The target is an MmcQ/YjbR family DNA-binding protein from Pantoea.

Target sequence: MTKTVTAILPGDVVQVINVDDKDDQANFRGDNGAVLSLPIVPYDVDGQQHHISIYSDDIPDERIKEAIRTGR

Starting nanobody (both chains are numbered sequentially): QVQLAESGGGLVQAGGSLRLSCAASGRTFSLYFMGWFRQAPGKERDFVAGIYARGRRTYYADSVKGRFTITRDNYKNTLYLQMDSLKPEDTAVYYCKGWYYGLSGTELLVVWGQGTLVTVSS

This is the structural model for those sequences.
Amino acid sequence: MTKTVTAILPGDVVQVINVDDKDDQANFRGDNGAVLSLPIVPYDVDGQQHHISIYSDDIPDERIKEAIRTGR
Amino acid sequence: QVQLAESGGGLVQAGGSLRLSCAASGRTFSLYFMGWFRQAPGKERDFVAGIYARGRRTYYADSVKGRFTITRDNYKNTLYLQMDSLKPEDTAVYYCKGWYYGLSGTELLVVWGQGTLVTVSS
Repeated sequence: MTKTVTAILPGDVVQVINVDDKDDQANFRGDNGAVLSLPIVPYDVDGQQHHISIYSDDIPDERIKEAIRTGR
Repeated sequence: QVQLAESGGGLVQAGGSLRLSCAASGRTFSLYFMGWFRQAPGKERDFVAGIYARGRRTYYADSVKGRFTITRDNYKNTLYLQMDSLKPEDTAVYYCKGWYYGLSGTELLVVWGQGTLVTVSS
């Protein structure tokens, strides 16, 4: 089984990926090739559970919701 | 490097409470996210709760919302999980996991604790 994860990476880059339901982290590459291991956490939007993987807790909730709804 | 050590597991009756601790040592200032995970016998490891380094955002699995509370003491470099209204379904080995910046500052790396057993009897 897989789950959809909305990721927000440095530079406000959004990626939407599918991973195994059991995965607790997603790995990405930064601009310089560095490995970025980001946590996958549940995130509730309008009573519906989503999964996100964000690089910073400073990203506003409205930006997170926009990323989930648009994939951008 | 960062090291994590869990404690506080034990046997508790259903409806009871227990507090887990995860002591962080080493380059603790480099931690940016910590989480609790659990693995019940014969099951895969599941996310329980997570918190950012500054404690501003917390996340919970639906199965524990309203019963479990994650907190972090930055002075003691210790992550806590307060578990209330415990159910037999909460029986598992609980693991602490940390996400931290590597020495170069360009990598984001992970470390696990060794786990602590929580048994909830009916």

Every structure and outcome here comes from computational prediction, and none has been measured in an experiment.

## Trial 1: Position 33

What does F33D do in the binder's CDR1? It ranks far worse than the starting design, which remains the incumbent. Phe33 rests against the target's Pro39 and Val41, whereas the aspartate variant has no reliable predicted pose. A short, charged side chain is probably a poor substitute for a ring on this nonpolar patch.

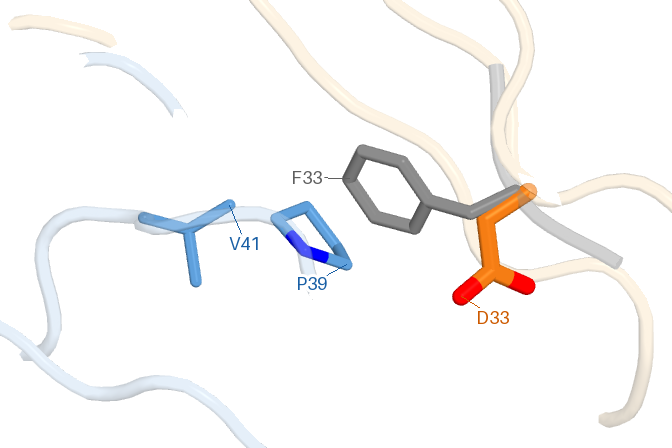
F33D laid onto the earlier pose by target Pro39 and Val41, with the old side chain gray, the new one orange and target residues blue. These views use one predicted model apiece and draw its polar contacts as dashes; some don't hold up in repeat predictions, and the text doesn't count them.

## Trial 2: Positions 32 and 57

How does Y32L/R57I fare? The pair ranks far worse. In CDR1, Leu32 lies against target Tyr55 and Ser56, giving up tyrosine's contact with Pro39 and its hydrogen bond to the Ser37 backbone. In CDR2, Ile57 still touches target Asp57 but loses arginine's salt bridge to Asp61 and hydrogen bond to the Ile59 backbone. Both mutations remove polar anchors, so either could be responsible.

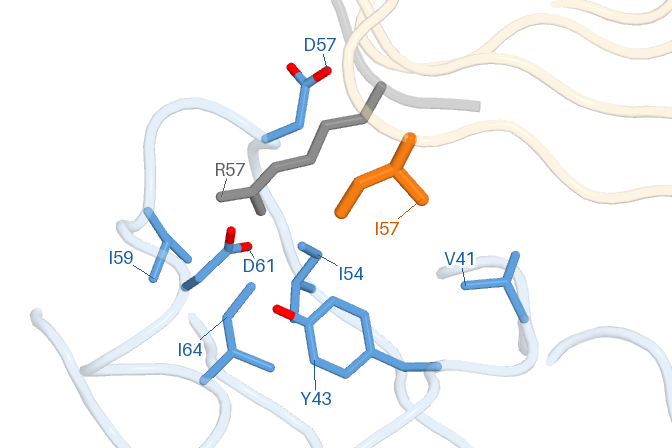
R57I near target Asp57, Ile59 and Asp61.

## Trial 3: Positions 33 and 108

What about F33L/L108F? This variant ranks far worse, and it docks differently. Leu33 leaves target Pro39 and Val41 and only grazes other residues. In CDR3, Leu108 makes backbone hydrogen bonds with target Val35 and Ser37, but Phe108 loses them and shifts toward Gly30, Asn32 and Ala34. The two mutations cannot be judged separately.

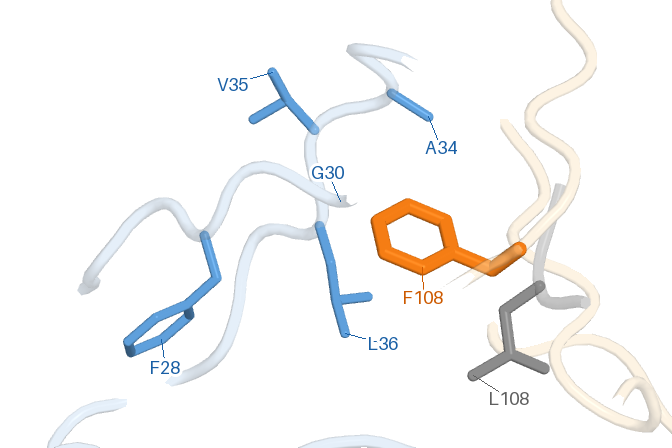
L108F by target Gly30, Ala34, Val35 and Leu36, with the old binder laid onto the new pose.

## Trial 4: Position 54

Can CDR2 take R54K? The ranking is about the same, so the incumbent stays. Arg54's salt bridge with target Asp58 disappears, and lysine just brushes Asp57. New salt bridges, from binder Glu44 to target Lys22 and from binder Arg57 to target Asp57, may make up the difference.

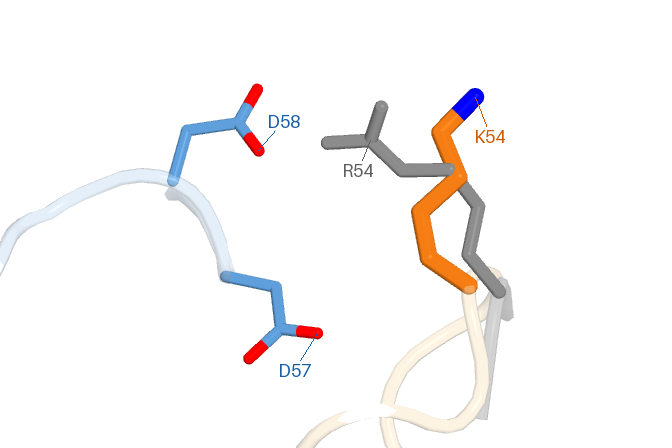
R54K beside target Asp57 and Asp58.

## Trial 5: Positions 33 and 56

What follows from F33G/R56K? The design ranks far worse. No trustworthy pose emerges to replace the one where Phe33 covers target Pro39 and Val41 and CDR2's Arg56 pairs with target Asp58. Lysine keeps the charge while glycine removes the entire ring, making F33G the likelier cause, though it is not tested alone.

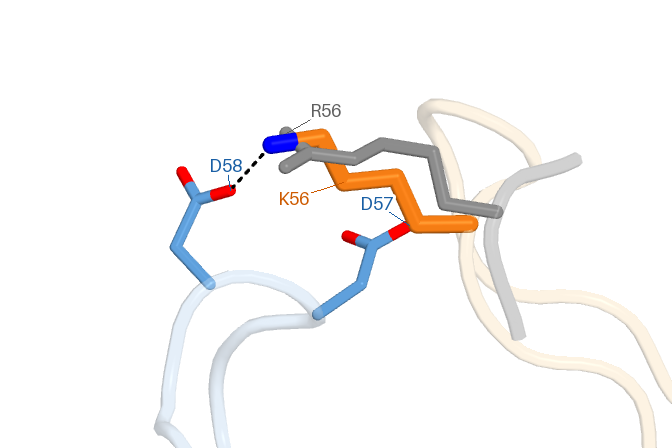
R56K with target Asp57 and Asp58.

## Trial 6: Positions 99 and 108

How does CDR3 respond to W99F/L108G? It ranks better, and this variant becomes the incumbent. Phe99 touches the same target residues as tryptophan: Gln25, Ser37, Leu38 and Pro39. Gly108 sheds leucine's packing on target Leu36, Ser37 and Leu38, yet still hydrogen bonds through its backbone to Val35 and Ser37. Smaller side chains may let the loop settle more easily along this strand, but neither mutation can take the credit individually.

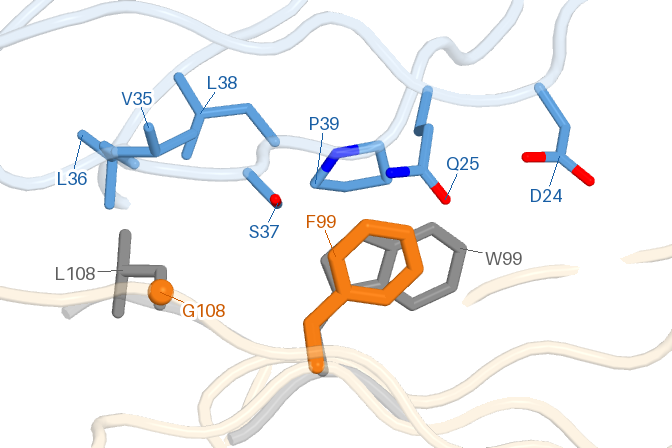
W99F/L108G near target Gln25 and Val35 through Pro39.

## Trial 7: Position 52

What happens with Y52W in CDR2? The variant ranks better and takes over as the incumbent. Tyr52 touches target Ile54 and Asp57 and hydrogen bonds to the Ile54 backbone. Tryptophan drops that bond but spreads across Ile54, Tyr55, Ser56 and Asp57. Nearby, binder Gly55 gains a backbone hydrogen bond to target Asp57, while binder Arg56 loses its salt bridge. The broader ring seems worth the trade.

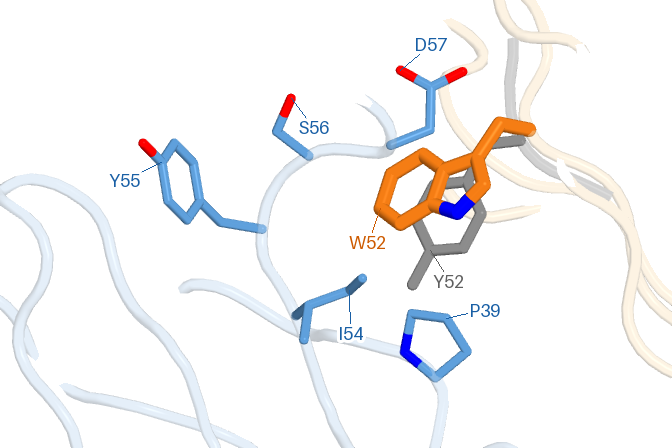
Y52W against target Ile54, Tyr55, Ser56 and Asp57.

## Trial 8: Position 57

Does R57K make a difference? Yes, it ranks better and is carried forward. Lysine keeps arginine's salt bridge to target Asp61 and hydrogen bond to the Ile59 backbone, and adds packing on Asp57. Binder Arg56 regains its bridge to target Asp58, and binder Gly108 adds a backbone-to-backbone bond with target Ser37. The slimmer positive group may fit this acidic region more comfortably.

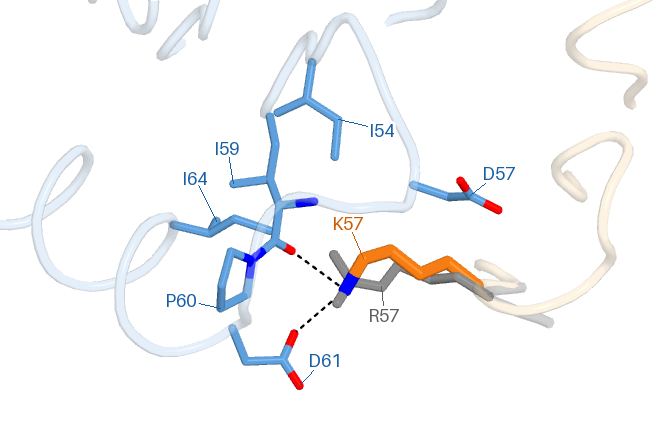
R57K among target Asp57, Ile59 and Asp61.

## Trial 9: Position 97

What is the effect of K97E in CDR3? The design ranks worse than the incumbent. Lys97 forms a salt bridge with target Asp24 and a hydrogen bond with Gln25. Glutamate loses both and places its negative charge beside Asp24, plausibly turning attraction into repulsion.

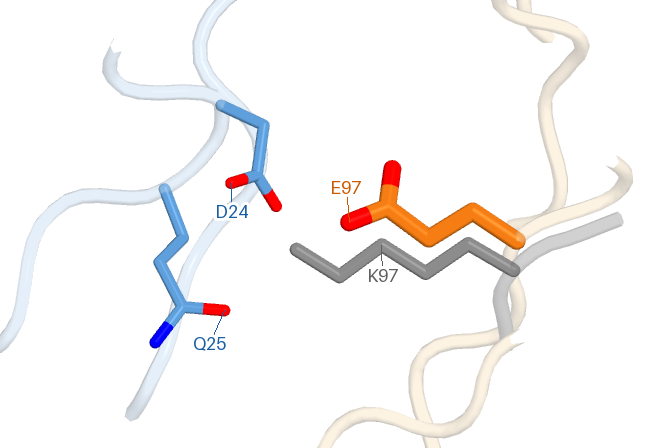
K97E next to target Asp24 and Gln25.

## Trial 10: Position 56

Where does R56F land? It ranks about level with the incumbent and is not kept. Arginine's salt bridge to target Asp58 gives way to a ring that scarcely reaches Asp57. That bridge apparently contributes little, perhaps because water competes well for both charges.

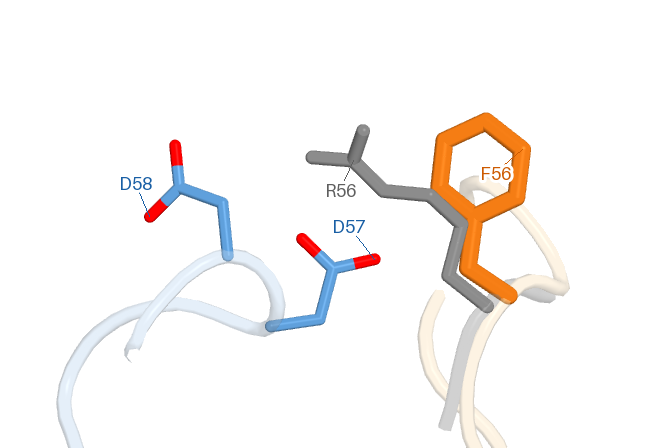
R56F near target Asp57 and Asp58.

## Trial 11: Position 33

How does the incumbent handle F33K? The result ranks far worse. Phenylalanine's contacts with target Pro39 and Val41 go, and no convincing pose is predicted. With both aspartate and lysine faring badly here, the likely problem is the loss of a hydrophobic ring, whichever charge replaces it.

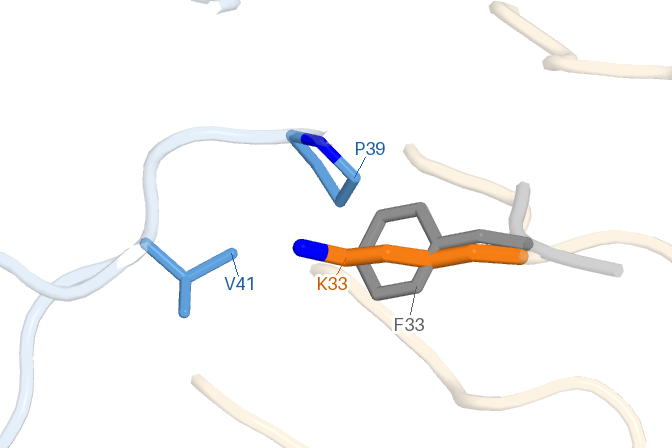
F33K laid onto the earlier pose by target Pro39 and Val41.

## Trial 12: Positions 56 and 108

What comes of R56N/G108E? Together they rank far worse. Asn56 exchanges the salt bridge with target Asp58 for hydrogen bonds to Asp57. Glu108 has no stable contact with the target, so glycine's backbone bonds to Val35 and Ser37 are gone. Since position 56 tolerates phenylalanine, suspicion falls on G108E, although the pair cannot prove it.

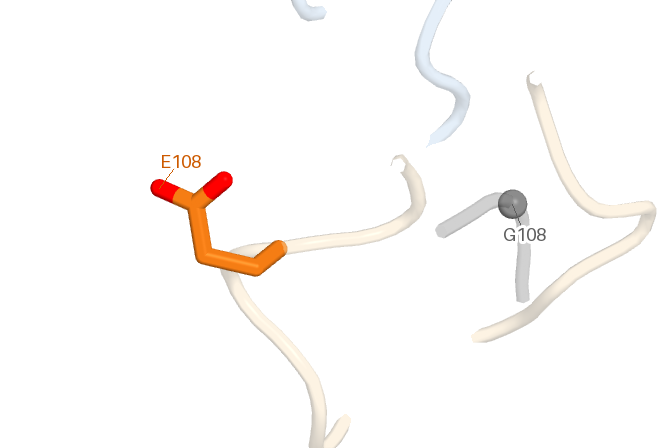
G108E with the old binder laid onto the new pose and no target residue close enough to draw.

## Trial 13: Position 59

How does Y59I play out in CDR2? It ranks far worse. Tyr59 leans on target Val41, and isoleucine touches both Val41 and Pro42, so the local contacts do not explain the drop. Elsewhere, binder Trp52 swaps target Tyr55 for Val41, and binder Gly108 loses its backbone-to-backbone bond with target Ser37. Tyrosine may help keep the whole interface aligned.

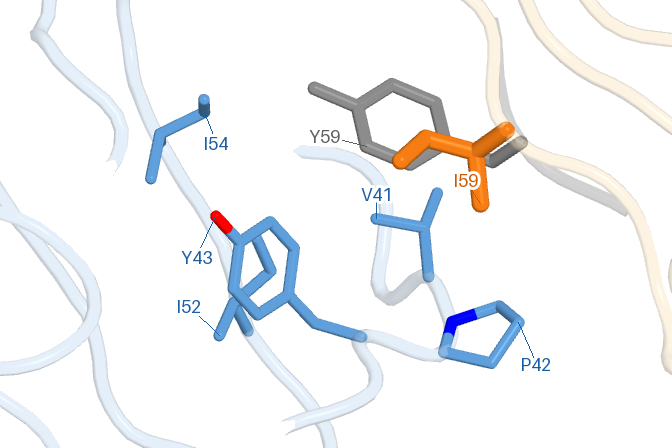
Y59I beside target Val41, Pro42 and Tyr43.

## Trial 14: Position 108

Is there room for G108S? The ranking is essentially unchanged, and glycine stays. Serine preserves the backbone bond to target Val35, touches Leu36 and Ser37, and hydrogen bonds to the Ser37 backbone in place of glycine's bonds to that residue. A small side chain seems compatible with the strand pairing.

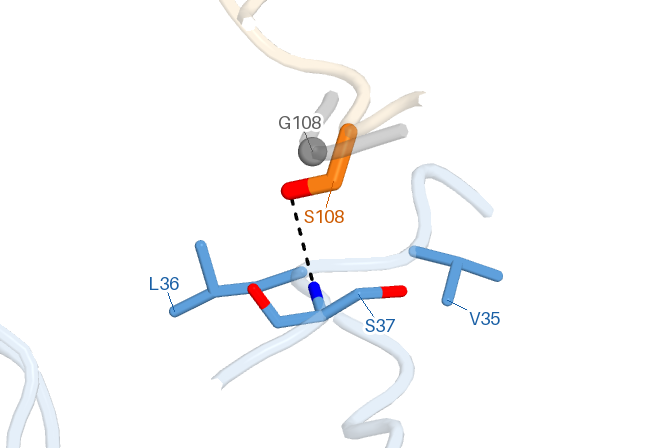
G108S along target Val35, Leu36 and Ser37.

## Trial 15: Position 54

What does R54S bring? The variant ranks worse. In the incumbent, Arg54 forms a salt bridge with target Asp57, which serine reduces to a hydrogen bond. Binder Arg56 and Lys57 also lose their bridges to target Asp58 and Asp61. As lysine was tolerated at position 54 in the starting design, positive charge may matter more than a particular pairing.

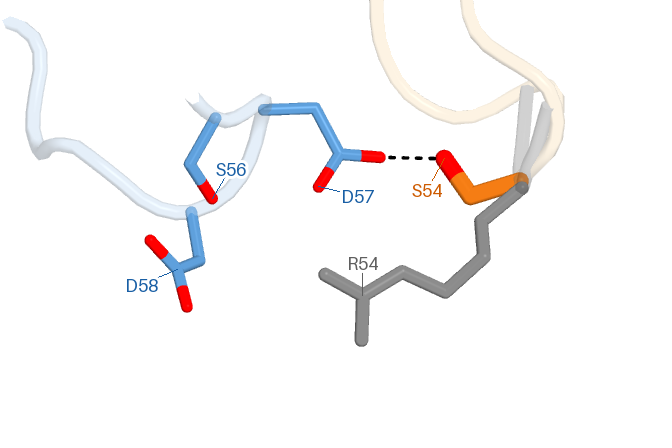
R54S near target Ser56, Asp57 and Asp58.

## Trial 16: Position 52

What if W52Y restores the original residue? It ranks worse, so tryptophan stays. Tyrosine recovers its hydrogen bond to the target's Ile54 backbone but loses contact with Tyr55, and binder Gly108 loses its backbone-to-backbone bond with target Ser37. This agrees with trial 7: wider coverage appears more valuable than the hydroxyl's bond.

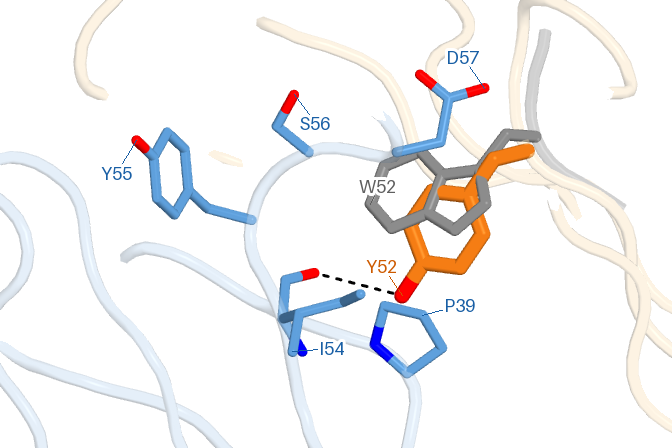
W52Y against target Ile54, Tyr55, Ser56 and Asp57.

## Trial 17: Positions 52 and 108

How does W52I/G108M compare? This combination ranks far worse. Ile52 retains target Ile54 and Asp57 but misses Tyr55 and Ser56. Met108 touches target Ser37 and Leu38 without glycine's backbone bonds, and binder Tyr32 moves its hydrogen bonding from target Ser37 to Ile54 and Tyr55. Lost coverage and lost strand pairing could both contribute.

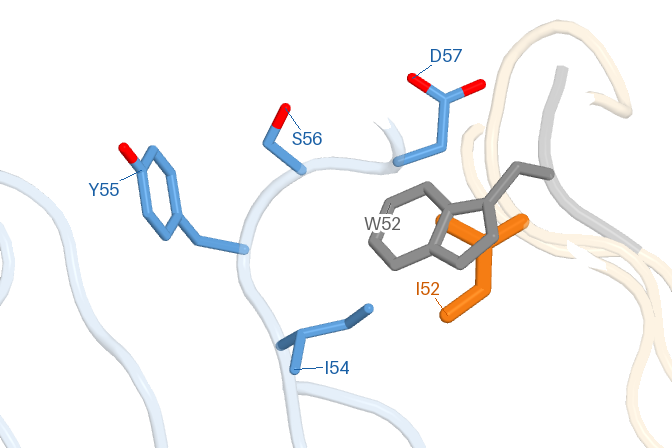
W52I by target Ile54, Tyr55, Ser56 and Asp57.

## Trial 18: Position 55

What changes with G55F in CDR2? It ranks about the same, leaving the incumbent in place. Glycine hardly meets target Asp57, while Phe55 makes a backbone hydrogen bond to it and packs against Asp57 and Asp58. Those gains may be cancelled as binder Arg56 loses its bridge to target Asp58 and binder Lys57 its bond to target Ile59.

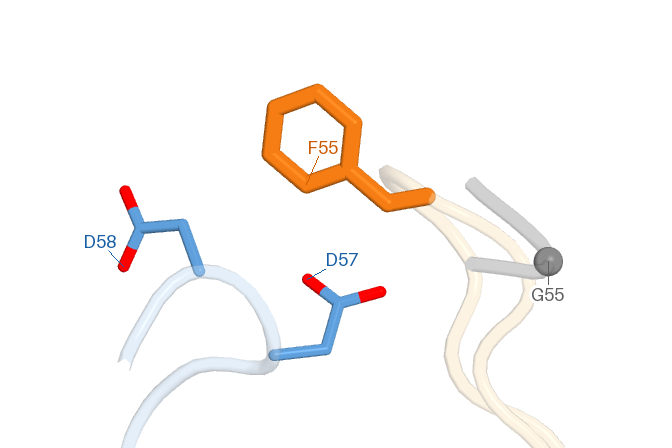
G55F near target Asp57 and Asp58, with the old binder laid onto the new pose.

## Trial 19: Positions 32 and 59

How do things stand after Y32W/Y59R? The variant ranks far worse. Trp32 lies on target Leu38 and Pro39 but lacks tyrosine's hydrogen bond to the Ser37 backbone. Arg59 keeps target Val41 and reaches Tyr43, while binder Arg56 and Lys57 lose their salt bridges. Binder Trp52 shifts from target Tyr55 to Val41, as it did with Y59I, which hints at position 59 without clearing position 32.

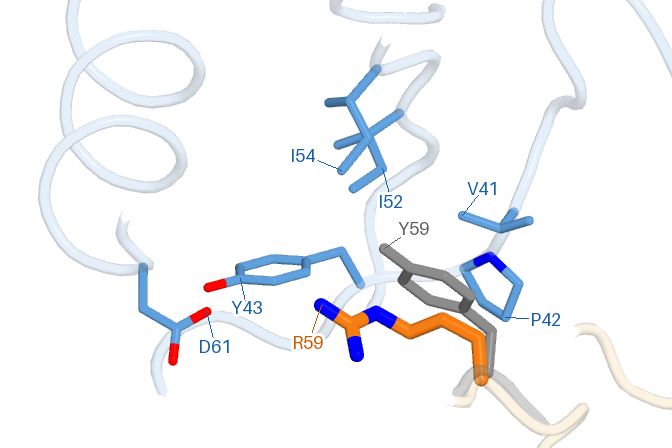
Y59R among target Val41, Pro42 and Tyr43.

## The resulting design

The best design is the incumbent from trial 8, carrying Y52W/R57K/W99F/L108G. It ranks far better than the start, and its interface is predicted with confidence.

Final sequence: QVQLAESGGGLVQAGGSLRLSCAASGRTFSLYFMGWFRQAPGKERDFVAGIWARGRKTYYADSVKGRFTITRDNYKNTLYLQMDSLKPEDTAVYYCKGFYYGLSGTEGLVVWGQGTLVTVSS

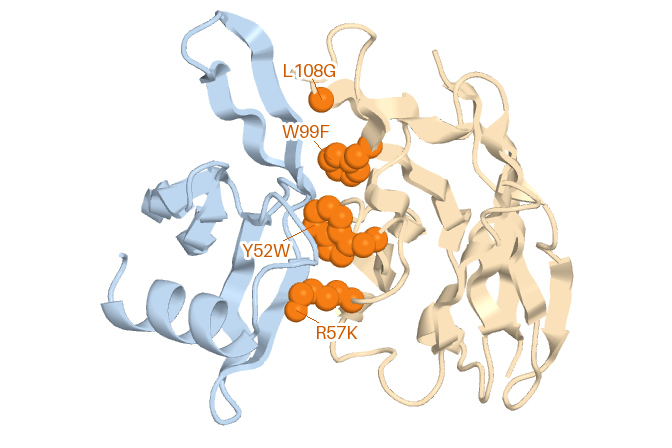
The whole final complex, with the target pale blue, the binder pale orange and the changed side chains as orange spheres.

## What this target wants

The predictions favor aromatic residues over the target's nonpolar patch at Pro39 and Val41. Binder Phe33 looks central, since every variant replacing it ranks far worse. Binder Tyr59 is worth keeping too, and Phe99 covers target Gln25 and Ser37 through Pro39. At binder position 52, tryptophan is preferred to tyrosine, apparently for its reach across target Ile54 through Asp57. Binder Tyr32 supplies a hydrogen bond to target Ser37, though it was only replaced in pairs.

Along the target strand at Val35 and Ser37, the predictions favor backbone hydrogen bonding, with glycine or serine at binder position 108. Variants with phenylalanine, glutamate or methionine there lose that pairing and rank far worse, although each carries a second mutation.

The target's acidic residues favor positive partners: binder Lys97 for Asp24, Lys57 for Asp61, and arginine, or possibly lysine, at position 54 near Asp57 and Asp58. Binder positions 55 and 56 are more forgiving, each accepting phenylalanine without gain. The predictions argue against placing a charge at position 33, facing target Asp24 with an acid, or trading away the strand's backbone bonds for side-chain bulk.